Designing a minibinder against a Halieaceae dehydrogenase

This site on a dehydrogenase from Halieaceae poses a problem of mixed chemistry. Its largely helical surface sets acidic side chains beside aromatic rings, leucines and exposed backbone, so a binder must cover greasy patches while compensating polar groups for the water they lose.

The target sequence: MNDQQYLQYCMQQWQTFADTFVQRTRSLDDQEPLRQLALACQAAGSDSASLYQEGPQLISRLFTLFPEFAPTVPRELLWFLGGECLHYMAEEEVLVYQQLDEARGEAAERGEVIDFEAARARLLK

The 67-residue starting binder: SRERFEAAVYEAFVPHTRFFKKVREILARYRDDFDEEAILREIEALVAKEGDPELRRALAELRRRLQ

This is the structural model for those sequences.
Amino acid sequence: MNDQQYLQYCMQQWQTFADTFVQRTRSLDDQEPLRQLALACQAAGSDSASLYQEGPQLISRLFTLFPEFAPTVPRELLWFLGGECLHYMAEEEVLVYQQLDEARGEAAERGEVIDFEAARARLLK
Amino acid sequence: SRERFEAAVYEAFVPHTRFFKKVREILARYRDDFDEEAILREIEALVAKEGDPELRRALAELRRRLQ
Repeated sequence: MNDQQYLQYCMQQWQTFADTFVQRTRSLDDQEPLRQLALACQAAGSDSASLYQEGPQLISRLFTLFPEFAPTVPRELLWFLGGECLHYMAEEEVLVYQQLDEARGEAAERGEVIDFEAARARLLK
Repeated sequence: SRERFEAAVYEAFVPHTRFFKKVREILARYRDDFDEEAILREIEALVAKEGDPELRRALAELRRRLQ
């Protein structure tokens, strides 16, 4: 997976997360903070620039105000967004994702495919 | 403006996710003292060091958008 394909993969992961979040909050009034956060997450997924610019703040609000939803955020999205999002990851976890990211890019440059799930499982032990 | 400049940088380099993390580190250093020309010089230096034709093309597109 080259960098452009990885960007699209992460965009899709965010959009799935946000759509699920919106669906799970559909019974709340639109003025409820949790409902507003879900809608803001969905709007941020409209393009990659918006996601990079707004995503970290939205994640911070989610983890601070509604920590019960923290497990619903894929860990790889925290790595992808970077910046303040890395504060929610252990240092060892960050190093694993950094190594996976380099391995993914190098394999793509050679036209090779790695088993990302297997590589991730080995490094996270 | 800062917003317009950052949007152009994002559009040019977001598809190059590993390189873009380095670009974001540059932008973070200028958070409190924005200097468009200094940022561009640092990005140019990184692109030259990488030697990647795709990054050179992205830099050229960025310059065109900033004119």

All structures and outcomes here are computed predictions, and experiments might show something different. Each design makes mutations in the template, the best binder so far, which at first is the starting sequence.

Q: What does Y10->H/F20->Y/K21->W do to binding? Binder Y10 rests against target A49, Y52 and Q53, binder F20 also meets Y52, and binder K21 lies along target W79, hydrogen bonding to the backbone of W79 and F80.

A: Predicted binding suffers, and the template stays. The design has no reliable placement on the target, so the loss cannot be traced to any one mutation.

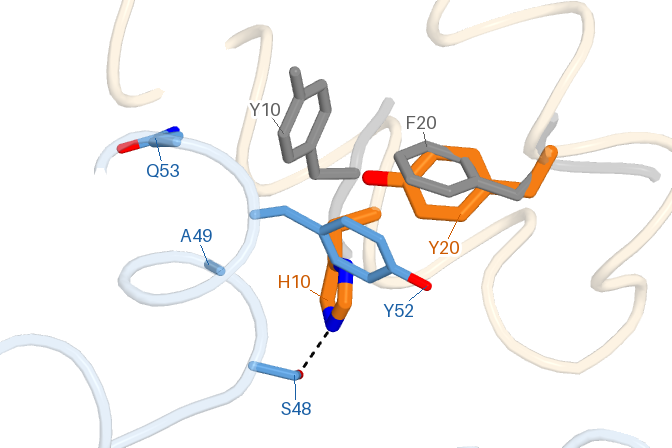
Y10->H and F20->Y are shown near target A49, Y52 and Q53, with old side chains gray, new ones orange and target residues blue. In every panel, a dashed line is a polar contact in that particular model; the text counts only contacts that most of the models share.

Q: Would R18->M/K21->R/R24->K mature affinity? Binder R18 forms salt bridges with target D3 and E109, binder K21 bonds to the target backbone, and binder R24 touches target Y52 and hydrogen bonds to the backbone of L81.

A: No, it is predicted to erode affinity, and the new contacts are uncertain. Methionine cannot form salt bridges, a plausible cost, although the other swaps may also matter.

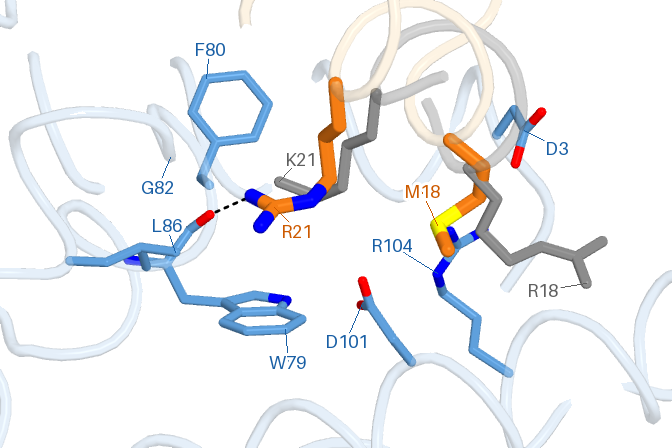
R18->M and K21->R appear with target D3, W79, F80 and D101.

Q: Would you expect R18->K to destabilise the complex? Besides forming its salt bridges, the arginine lies against target D101 and G105, near the positive R104.

A: Yes, the modelled complex is likely destabilised, and no dependable pose emerges. Lysine keeps the charge, which suggests that arginine's reach or its broad hydrogen-bonding tip matters as well.

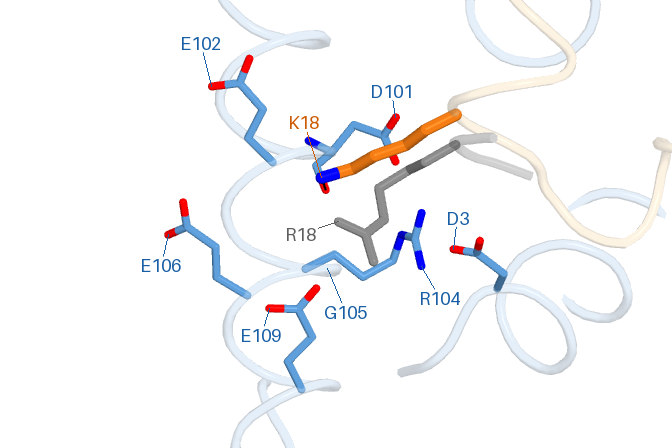
R18->K is drawn among target D3, D101, R104, G105 and E109.

Q: Is Y10->L/R18->Y/K21->I an upgrade? It replaces the binder's ring beside target Y52, its bridges to target D3 and E109, and its bonds to target W79 and F80.

A: No, it is a predicted downgrade, with no clear binding geometry. Removing positive charges that face an acidic surface could be responsible, but the mutations are not separated.

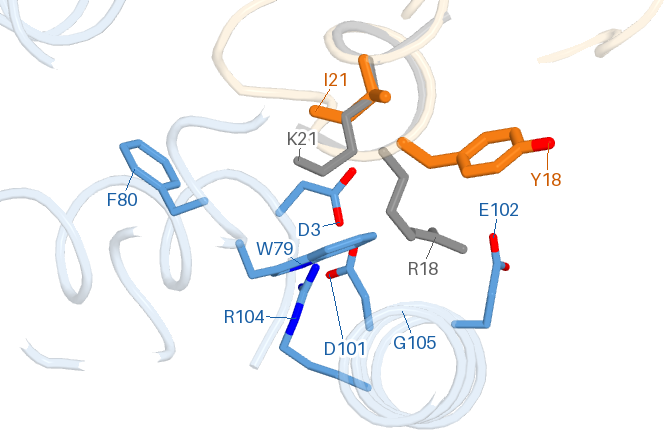
R18->Y and K21->I, laid onto the template's pose, are shown with target D3, W79, F80 and D101.

Q: How does R24->M stack up against the template? The arginine contacts target Y52 and bonds to the backbone of target L81.

A: It is roughly level in predicted binding and is not carried forward. Methionine keeps the Y52 contact but gives up the hydrogen bond, so arginine's polar tip seems to bring little net benefit.

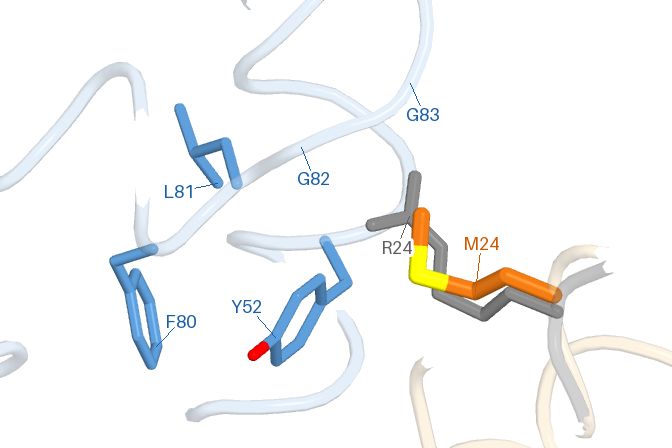
R24->M sits beside target Y52, L81 and G82.

Q: How does V14->W/R24->M affect the thermodynamic favourability of binding? Binder V14 nestles against target L7 and Y52, while binder R24 reaches target Y52 and L81.

A: Computed favourability goes down, and the pose is unresolved. Since R24->M alone changes little, suspicion falls on the tryptophan, which may be too bulky for this spot.

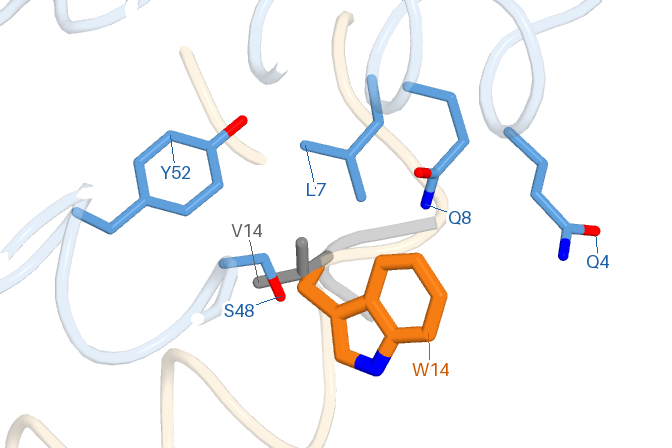
V14->W is shown with target Q4, L7, S48 and Y52.

Q: How would you characterise Y10->A/T17->I/F20->R? Binder Y10 and F20 both lean on target Y52, and binder T17 touches target D3 and L7, with a backbone hydrogen bond to D3.

A: It is unfavourable, with weaker binding expected. No trustworthy structure explains why, though stripping both rings from Y52 is a reasonable guess.

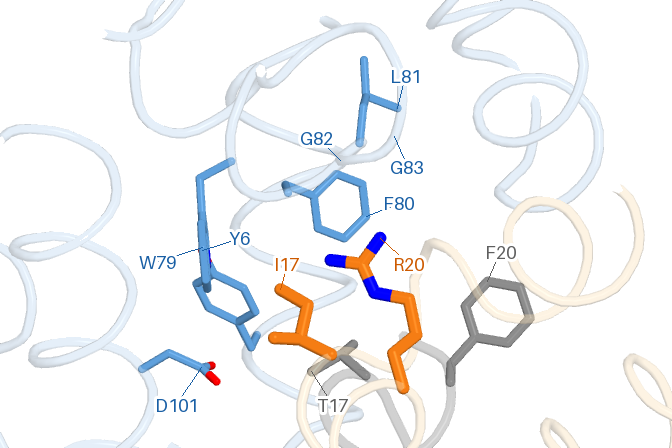
T17->I and F20->R appear near target Y6, W79, F80 and L81.

Q: Would K21->V count as affinity maturing? The lysine lies on target W79 and donates hydrogen bonds to the backbone of W79 and F80.

A: No, predicted affinity falls, and the binder cannot be placed with confidence. Valine is short and its side chain has no donor, so it probably leaves those backbone carbonyls without a partner.

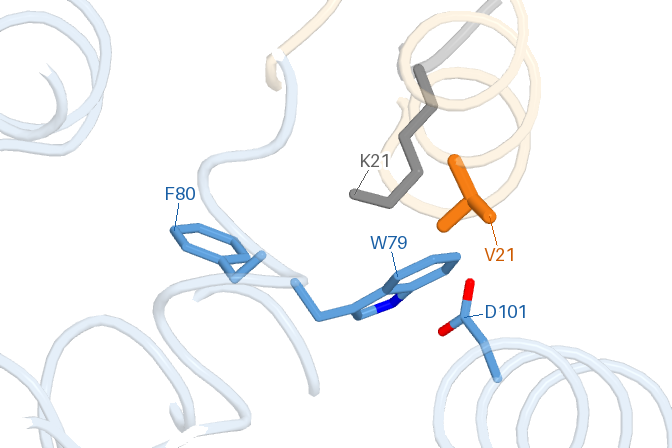
K21->V is drawn with target W79, F80 and D101.

Q: Would H16->K/R18->N/F20->V destabilise the complex? Binder H16 only grazes target D3, binder R18 bridges target D3 and E109, and binder F20 meets target Y52.

A: Yes, a less stable complex is predicted, without a settled pose. Asparagine lacks arginine's charge and length, which might suffice, but the other mutations cannot be cleared.

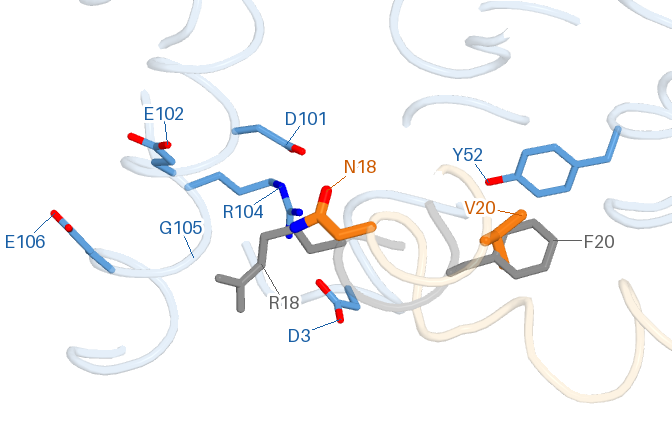
R18->N and F20->V are shown with target D3, Y52, D101 and G105.

Q: Is E3->S/R24->Q an upgrade? Binder E3 has no lasting target contact, while binder R24 touches target Y52 and bonds to the L81 backbone.

A: Yes, it is a large predicted upgrade and becomes the template. Binder Q24 keeps the L81 bond but leaves Y52, and binder S3 brushes target Q53. Elsewhere, binder T17 gains contact with target Y6, and binder R31 forms a salt bridge with target E84. A shorter, neutral donor may let the helix settle better, though this design does not separate the two mutations.

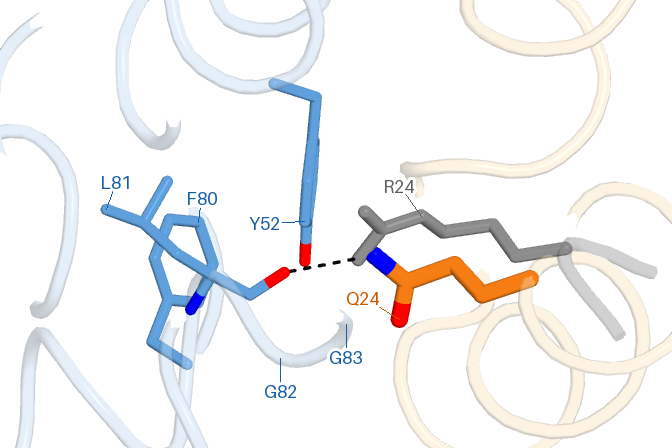
R24->Q appears beside target Y52, L81, G82 and G83.

Q: How does V14->A/A28->R/R57->E compare with this new template? Binder V14 now touches just target Y52, and binder A28 and R57 make no persistent target contact.

A: It is far ahead in predicted binding, so all three mutations are carried forward. Binder A14 still meets Y52, R28 and E57 make no stable contact, and binder S3 gains a hydrogen bond to target Q53. A smaller residue at 14 may allow a closer fit, consistent with the tryptophan result, but the contacts do not reveal which mutation helps.

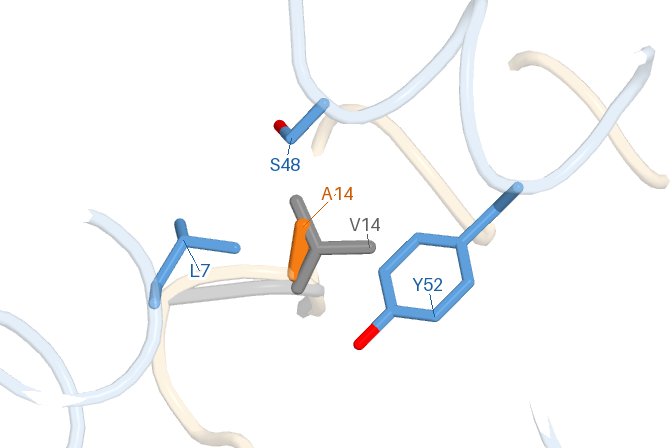
V14->A is shown with target L7, S48 and Y52.

Q: What happens to the favourability of binding with H16->Y/T17->I/R18->I? Binder H16 skims target D3, binder T17 rests on target Y6 and L7, and binder R18 pairs with target D3 and E109.

A: It drops sharply in the prediction, and no credible pose remains. Losing the arginine's salt bridges is a likely contributor, though its neighbours change too.

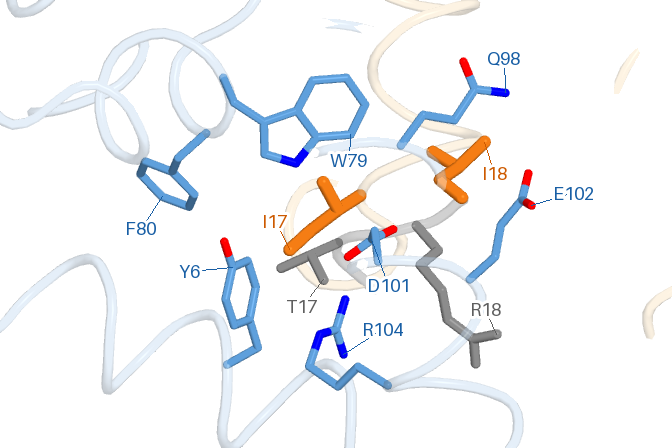
R18->I and T17->I are drawn near target Y6, W79, D101 and R104.

Q: What is the effect of F19->K on binding? The phenylalanine makes only glancing contact with target D3.

A: It is strongly unfavourable in the model. The lysine finds no steady partner, the backbone hydrogen bond between binder P15 and target Q4 disappears, and binder E11 moves away from the like-charged target D47. The ring may support the binder's own fold, and so position the loop that carries P15.

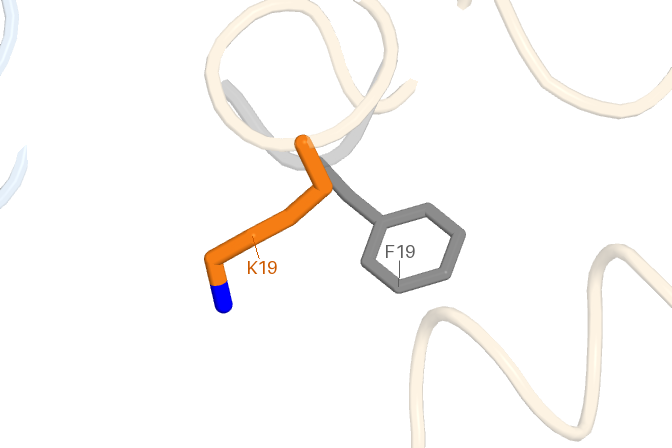
F19->K is shown with no target residue close enough to be drawn.

Q: Is F20->M an affinity-maturing mutation? The phenylalanine presses against target Y52.

A: Yes, predicted affinity improves, and M20 joins the template. Methionine touches the same tyrosine, so the contacts alone do not explain the gain. Its flexible chain may simply fit the ring more closely.

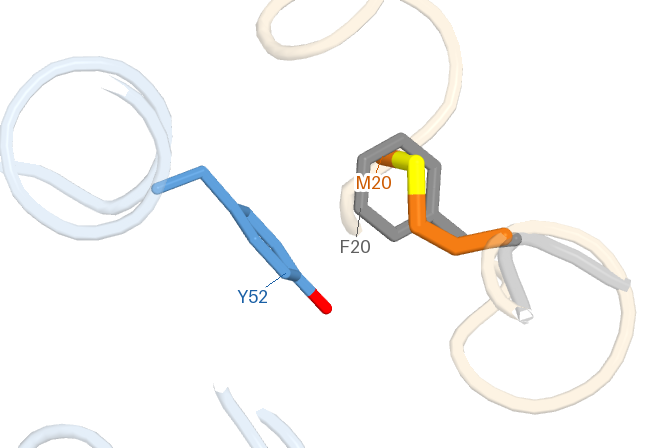
F20->M appears next to target Y52.

Q: Would you expect Q24->R to destabilise the complex? The glutamine hydrogen bonds to the backbone of target L81.

A: Yes, the modelled complex is greatly destabilised, so Q24 stays. Arginine makes the same bond, which points to its size or charge, perhaps awkward near binder K21 and R28. Since uncharged methionine brings no gain in the starting binder, glutamine's advantage may lie in being both neutral and a donor.

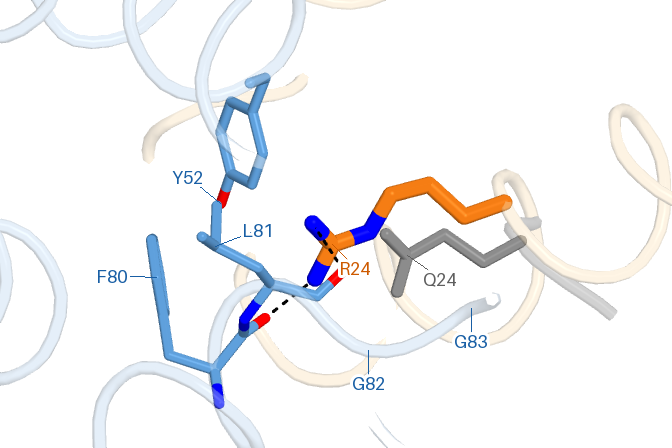
Q24->R is shown with target Y52, F80, L81 and G82.

Q: Is R18->E an upgrade? The arginine bridges target D3 and E109 while lying against target D101 and G105.

A: No, it is a large predicted downgrade. The salt bridges vanish, and glutamate sits near the negative D101. Binder P15 also loses its bond to target Q4, although binder Q24 picks up contact with target Y52. Trading attraction for repulsion is the likely cause.

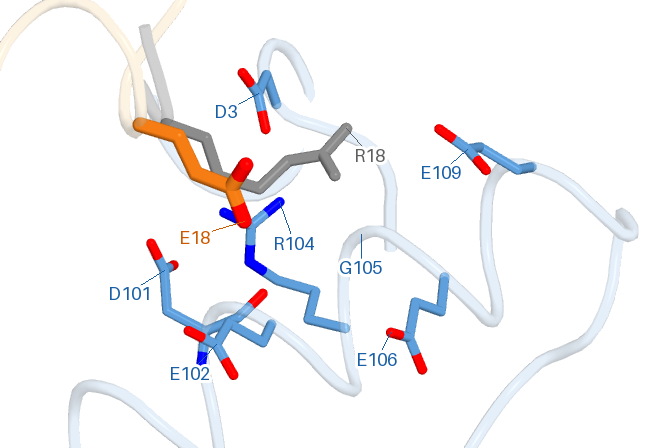
R18->E is drawn among target D3, D101, R104 and E109.

Q: Where does E6->K/A7->G/Y10->A stand against the template? Binder E6 lightly touches target Q53, binder A7 bonds to it through the backbone, and binder Y10 covers target A49, Y52 and Q53.

A: It falls behind in predicted binding and is set aside. Binder A10 reaches only A49, and binder K6 and G7 merely graze the target. Binder K21 loses its bond to target F80, while binder Q24 gains contact with target Y52, and binder R28 with target G83 and E84. Lost aromatic packing and glycine's tendency to loosen a helix could both contribute.

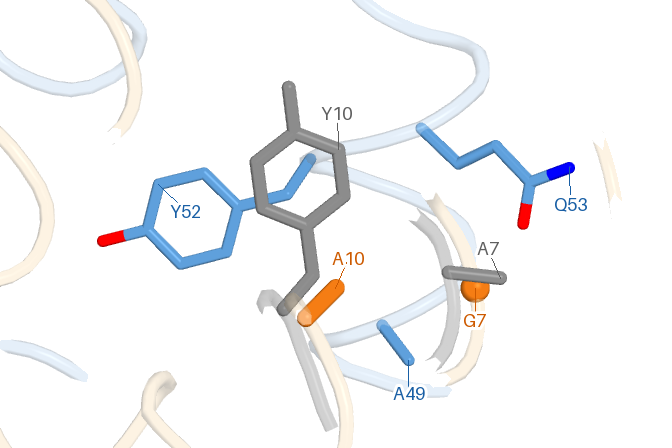
Y10->A and A7->G appear with target A49, Y52 and Q53.

The best design overall carries E3->S/V14->A/F20->M/R24->Q/A28->R/R57->E. It is predicted to bind far better than the start, with a confidently modelled interface.

Its sequence: SRSRFEAAVYEAFAPHTRFMKKVQEILRRYRDDFDEEAILREIEALVAKEGDPELREALAELRRRLQ

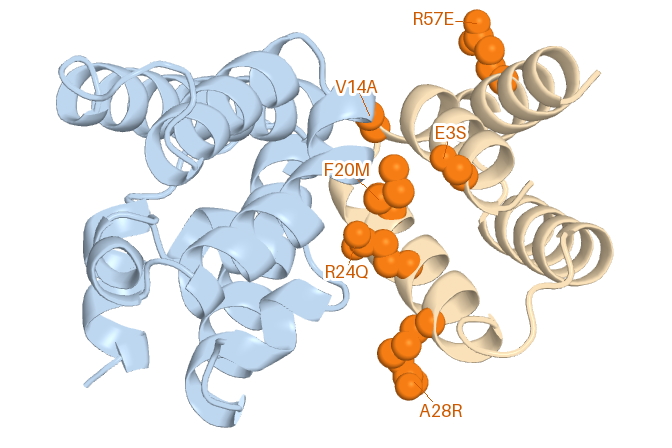
The whole final complex shows the target in pale blue and the binder in pale orange, with side chains that differ from the start as orange spheres.

For this target, the predictions favor a binder with precisely placed polar groups. Binder position 18 wants arginine to bridge target D3 and E109, and position 21 suits lysine, which reaches the backbone of target W79 and F80. Position 24 does best with glutamine, a neutral donor to target L81. Binder S3 and A7 hold target Q53, binder P15 and T17 bond to target Q4 and D3, and binder R31 pairs with target E84.

Around target Y52, the predictions favor methionine over phenylalanine at binder position 20. Tyrosine at 10 and a small residue at 14 also appear to suit, though both are judged only in combined mutations. The changes to avoid in the binder are replacing R18, even with lysine, shortening K21 to valine, restoring arginine at 24 and, probably, adding bulk at 14. Lysine in place of F19 is also predicted to be costly, even though that ring hardly meets the target.